Designing a nanobody against human FDXACB1

The target is a stretch of human ferredoxin-fold anticodon-binding domain-containing protein 1 (FDXACB1). The site spans helices, strands and adjoining loops, and mixes charged side chains with nonpolar ones.

Target sequence: LYPPCYVHDVSFWIDQKKGFDELEFHTVARAVSQDTIISIQFLSRFQHPKTQQVSLCYRLTYQTCDKALTQQQVASMQSQFRKEIQQHLYVIPR

Starting nanobody: QVQLVESGGGLVQPGGSLRLSCAASGFTFSSYAMYWVRQPPGKGLEWVSGISSSGSTIYYADSVEGRFTIIRDNDKKMVYLQMTSLKTEDTAVYYCARDTYTYTYEGSVRTATWTFQYEGQGTQVTVSS

This is the structural model for those sequences.
């Protein structure tokens, strides 16, 4: 059987004045997870009709070939990733 | 062609310091995140440190945090790794690497898949009494 695969989405409001740097987003994901996040999928962009705020949603897939991942390890990486993007990319988690 | 040339390695005693350099050419250096990875004797590659294209985001592996500093100079197209408080377990060939993303598209949905690209021979760091 194949190693378990975990999928978690992350959504956040961006700072439109500073902009969103997708390359830094990918850099943060790599830094938090090393090689454990194997793909990042852009899902959607939403603009709030009243406030004009823009949110983005991405899907992260966690898997390794040579180490067993646990749900707790993945949850920890996801939690750290959400914290790190807030700090480095000036986004507000949804 | 992408070229990454590492230098600055050598033999040091535990507790010593070294500064590694990586000269980059053949691509728009300021558009890419850069990384240091290492290969200890008889082992696979380990991620060591990364720095975003602008230099505003910096990360370290837990094993080197507090001892190593990654620096980039976009004008000179250089990446450095300042290593201090070196330990015998830091012995490895050190490589400079560039992130490369492969994008696939299905309608409006895009998926990024990560690859590291490293092209140099690396630079040997040996920490031994």
């Amino acid at each position: 059987l194949y190693p378990p695969c975990y999928v978690h989405d992350v959504s956040f409001w961006i700072d439109q004045k500073k902009g969103f740097d997708e390359l830094e987003f990918h850099t943060v994901a790599r830094a938090v997870s090393q090689d454990t996040i194997i793909s990042i999928q852009f899902l959607s962009r939403f603009q709030h009709p009243k406030t004009q705020q823009v949110s983005l949603c991405y899907r992260l897939t966690y898997q390794t070939c040579d180490k067993a991942l646990t749900q707790q390890q993945v949850a920890s990486m996801q939690s750290q990733f959400r914290k790190e993007i807030q700090q480095h990319l000036y986004v507000i988690p949804r | 062609q992408v070229q990454l040339v590492e230098s600055g390695g050598g033999l040091v005693q535990p507790g010593g310091s070294l500064r590694l350099s990586c000269a980059a050419s053949g691509f728009t250096f300021s558009s890419y995140a850069m990384y240091w990875v290492r290969q200890p004797p008889g082992k696979g590659l380990e991620w060591v440190s990364g720095i975003s294209s602008s230099g505003s985001t910096i990360y370290y592996a837990d094993s080197v945090e507090g001892r190593f500093t990654i620096i980039r100079d976009n004008d000179k197209k250089m990446v450095y790794l300042q290593m201090t408080s070196l330990k015998t377990e830091d012995t490895a060939v050190y490589y400079c690497a560039r992130d490369t993303y492969t994008y696939t598209y299905e309608g409006s949905v895009r998926t990024a898949t990560w690859t590291f690209q490293y092209e140099g021979q690396g630079t040997q760091v040996t920490v031994s009494s």

Residues are numbered sequentially along each chain, not by an antibody scheme. All structures and effects described here are computed, not measured. Each trial mutates the baseline, the best design so far, beginning with a nanobody that has no reliable predicted pose.

Is the binder predicted to attach better after S52N, in its second binding loop, CDR2? No, it fares as poorly as before. Neither serine nor the larger asparagine gives a trustworthy pose, so there are no contacts to compare, and the mutation is dropped.

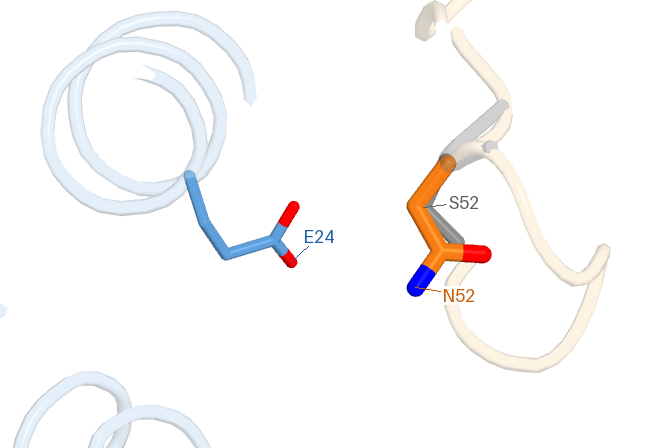
Binder S52N near target E24, with the old binder laid onto the new pose, the old side chain gray, the new one orange and the target blue. Throughout, dashed lines are the polar contacts of just the one model drawn; the text follows the consensus of the predictions, so the two can differ.

True or false: the framework mutations I71S/T91A strengthen predicted binding. False; it is just as poor. With both side chains shortened, the binder still cannot be placed with confidence, and the starting design remains the baseline.

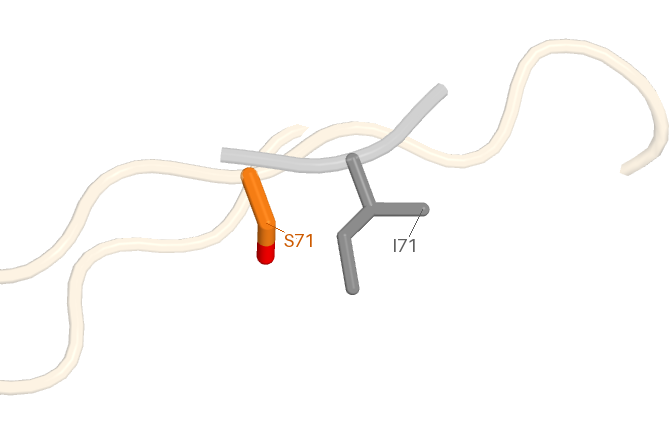
Binder I71S, with no target residue close enough to draw.

What does P40A/T57I do to predicted affinity? It raises it, and both mutations are kept. A credible pose appears, with binder I57 in CDR2 resting against target E24 and H88, while framework A40 makes no lasting contact. Replacing threonine's hydroxyl with nonpolar bulk plausibly helps CDR2 settle on the helices, though the two mutations are not tested separately.

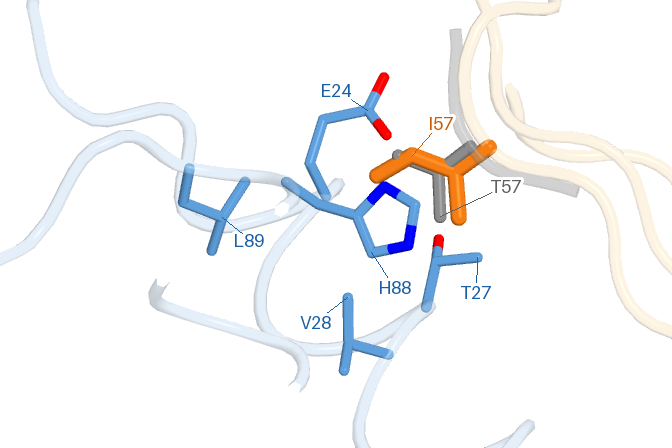
Binder T57I with target E24, T27, V28, H88 and L89.

Does S53Y, also in CDR2, make the modelled binder attach better? Yes, far better, and it joins the baseline. Serine hydrogen-bonds to target E24, whereas tyrosine bonds to target D21 and lies against D21, L23 and E24. Binder S56 gains a bond to target E24, although binder Y59 loses its bonds to target E84 and H88. Tyrosine probably suits this patch by offering both a polar tip and a broad packing surface.

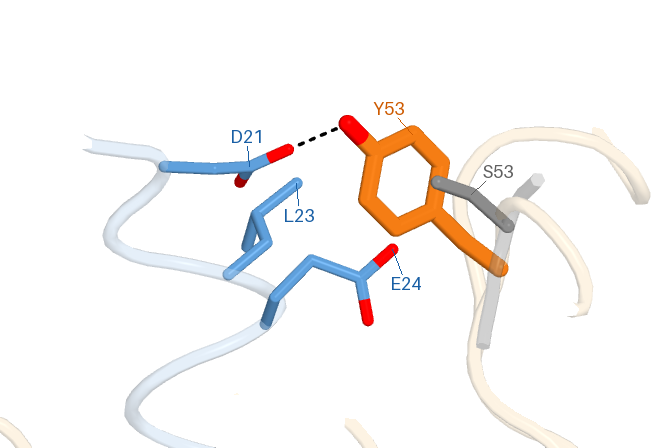
Binder S53Y with target D21, L23 and E24.

True or false: G42E/S54G/I71S strengthens computed binding. False; it probably gets weaker, so the baseline stands. Framework positions 42 and 71 have no stable target contact before or after. In CDR2, glycine removes the hydroxyl of S54, and a hydrogen bond to target E24 gives way to a glancing touch. Binder S56 loses its bond to that glutamate too, which may add to any weakening.

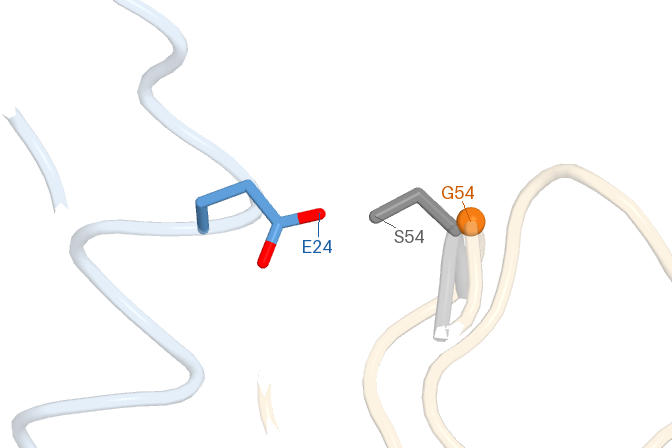
Binder S54G with target E24.

What does Y53N/S54K/T111N do to expected affinity? It lowers it, and none is kept. Binder N53 still hydrogen-bonds to target D21 but lacks the ring's packing. Binder K54 trades serine's bond to target E24 for packing there and a salt bridge with D21. In the third binding loop, CDR3, N111 touches target Q41 without threonine's hydrogen bond. The new charge pair apparently cannot cover these losses, but no single mutation can be blamed.

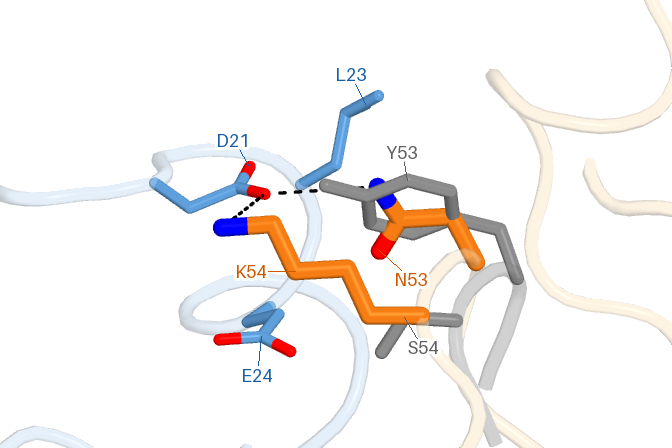
Binder Y53N/S54K with target D21, L23 and E24.

Is the binder expected to attach better after Y53K/K77N? No, it attaches less well, and the baseline holds. Framework position 77 makes no steady contact in either form. Binder K53 forms a salt bridge with target D21 and touches E24, but gives up tyrosine's packing against D21 and L23. Binder S54 and S56 also lose their bonds to target E24. A complementary charge alone seems insufficient here.

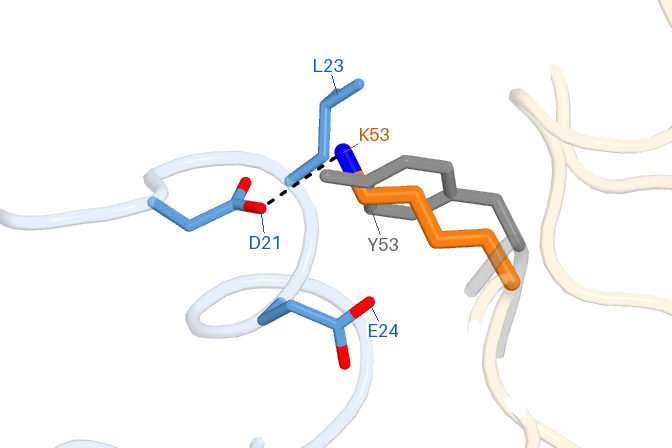
Binder Y53K with target D21, L23 and E24.

True or false: E119R, just past CDR3, strengthens predicted binding. True, binding improves, and R119 is carried forward. Neither side chain steadily touches the target, so direct contacts do not explain the gain. Elsewhere, binder W114 gains a backbone hydrogen bond with target I38, while binder Y101, T113 and W114 lose packing against target L23, S39 and I37, respectively.

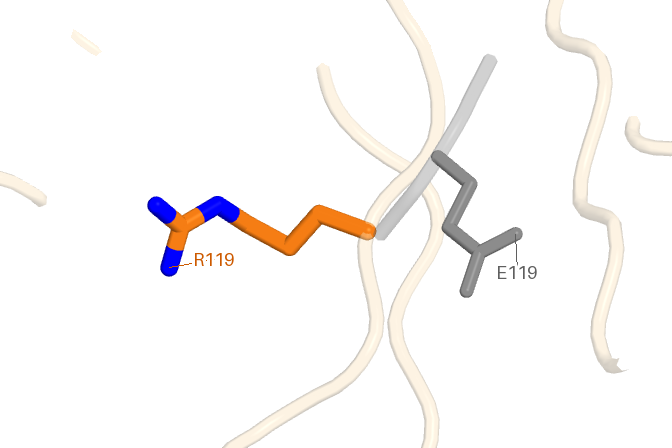
Binder E119R, with no target residue close enough to draw.

What does E65K, in the turn beyond CDR2, do to modelled affinity? It leaves it essentially unchanged, and is not kept. This charge reversal also lies off the interface. A new hydrogen bond from binder Y101 to the backbone of target H26 brings no evident benefit.

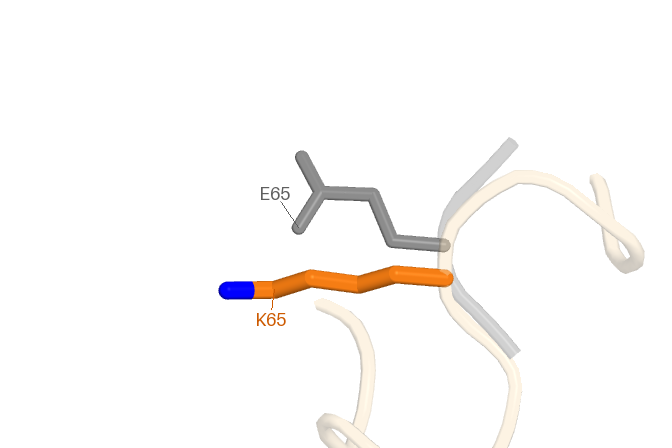
Binder E65K, with no target residue near enough to show.

Does I57S help the binder attach in the prediction? No, it attaches far less well, so I57 stays. Isoleucine sits against target E24, T27 and H88, whereas serine leaves the binder without a reliable pose. Since nothing else is mutated, the result suggests that this position needs more bulk than serine supplies.

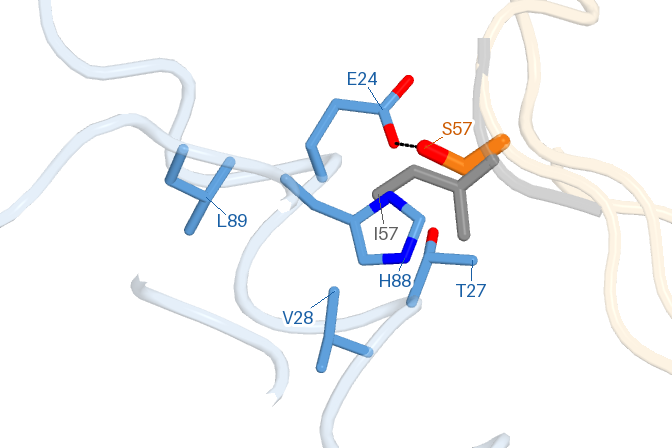
Binder I57S with target E24, T27, V28, H88 and L89.

True or false: I57T/F116Y strengthens modelled binding. False; it is about the same, and the baseline is retained. Binder T57 keeps contact with target H88 and hydrogen-bonds to E24, while CDR3 position 116 has no lasting contact either way. Threonine is branched like isoleucine and may preserve packing that serine cannot. The starting design also has T57, so its adequacy seems to depend on the rest of the binder.

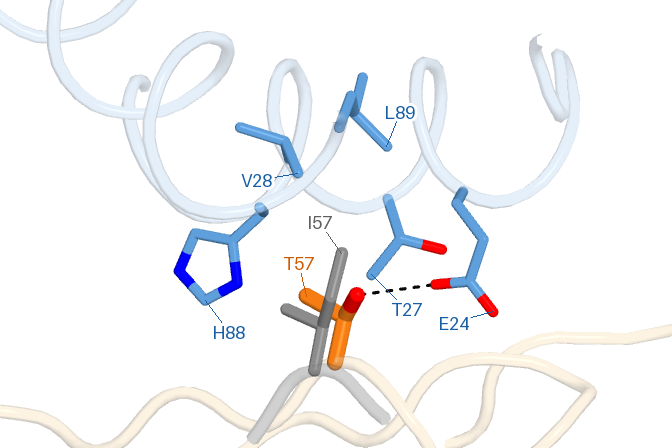
Binder I57T with target E24, T27, V28, H88 and L89.

What does G50T/Y53R do to computed affinity? It raises it, and both enter the baseline. Binder R53 replaces tyrosine's hydrogen bond to target D21 with a salt bridge and, unlike asparagine or lysine, keeps the packing against L23. Binder T50, at the start of CDR2, grazes target T27 where glycine has no steady contact, and binder A33 now rests on that residue too. Arginine's flat, charged tip may combine pairing with packing, though T50 could share the credit.

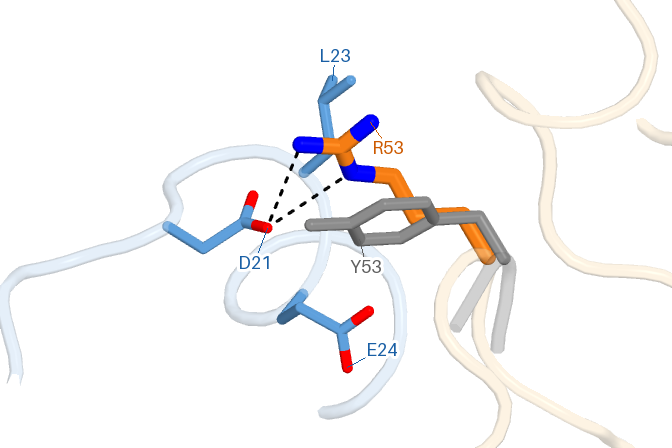
Binder Y53R with target D21, L23 and E24.

Is attachment predicted to improve after A33T/I57T? No, it worsens, and both are discarded. In the first binding loop, T33 swaps alanine's packing against target T27 for a hydrogen bond. Binder T57 bonds to target E24 and H88 but loses isoleucine's packing against E24 and V28, and binder R53 slips off target L23. The added polar bonds appear to be a poor exchange for the lost packing, although each mutation's share is unknown.

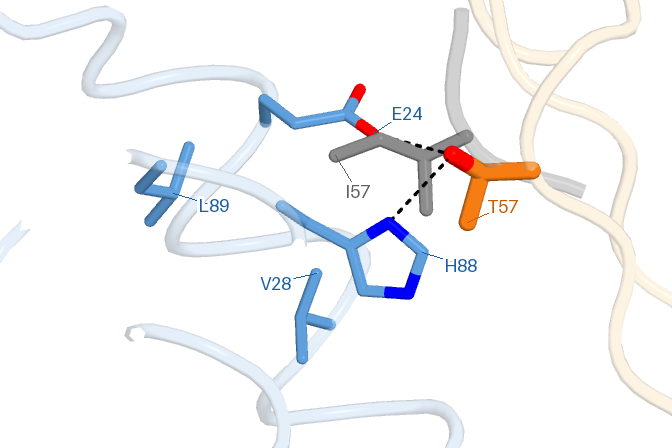
Binder I57T with target E24, V28, H88 and L89.

True or false: I57H/R110F/Q117K strengthens expected binding. False; it gets far weaker, no dependable pose remains, and the baseline stands. Histidine may fit poorly where binder I57 meets target E24, V28 and H88. In CDR3, R110 lies against target F42, pairs with its backbone and forms a salt bridge with target E22 that phenylalanine cannot make. Binder Q117 only brushes target D35. Positions 57 and 110 are the likelier causes, but neither is isolated.

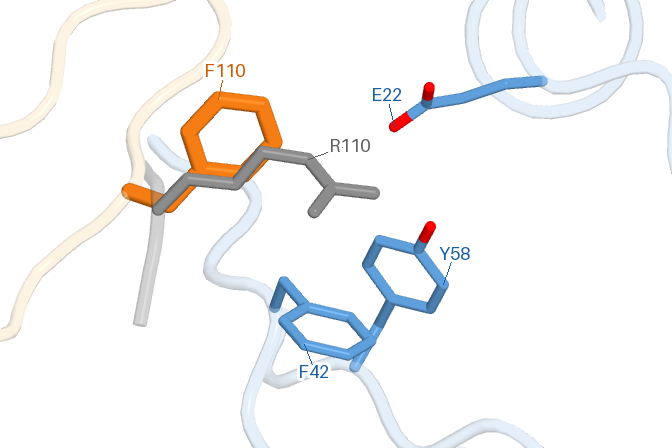
Binder R110F with target E22, F42 and Y58.

The best design carries P40A/G50T/S53R/T57I/E119R and is predicted to bind far better than the start. Its sequence is: QVQLVESGGGLVQPGGSLRLSCAASGFTFSSYAMYWVRQAPGKGLEWVSTISRSGSIIYYADSVEGRFTIIRDNDKKMVYLQMTSLKTEDTAVYYCARDTYTYTYEGSVRTATWTFQYRGQGTQVTVSS

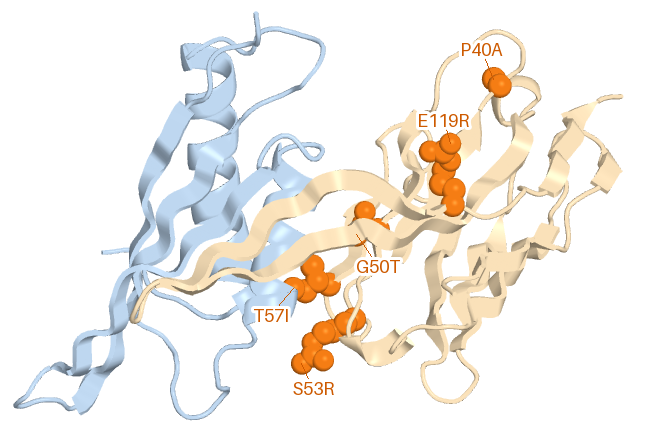
The whole final complex, with the target pale blue, the binder pale orange and side chains that differ from the start as orange spheres.

The predictions favor a binder whose CDR2 combines packing with polar bonds along the target's helices. Binder position 53 does best with a large side chain, arginine or tyrosine, that bonds to target D21 while covering L23. Binder position 57 favors isoleucine against target E24, V28 and H88, with threonine tolerated in some settings. The small hydroxyl-bearing side chains of binder S52, S54 and S56 bond to target E24, while binder A33 meets target T27 and binder Y59 covers target A31, V32 and E84.

CDR3 supplies the rest of the modelled interface, though its residues are not tested singly. Binder R110, A112 and W114 pair through their backbones with target F42, I40 and I38. Binder D99 and R110 form salt bridges with target R30 and E22, binder T111 bonds to target Q41, and the ring of binder W114 lies against target H26, R30 and I40. The predictions disfavor serine at binder position 57 and, less certainly, removing the S54 hydroxyl or the R110 charge, or giving up packing at positions 33, 53 and 57 merely to add a polar bond.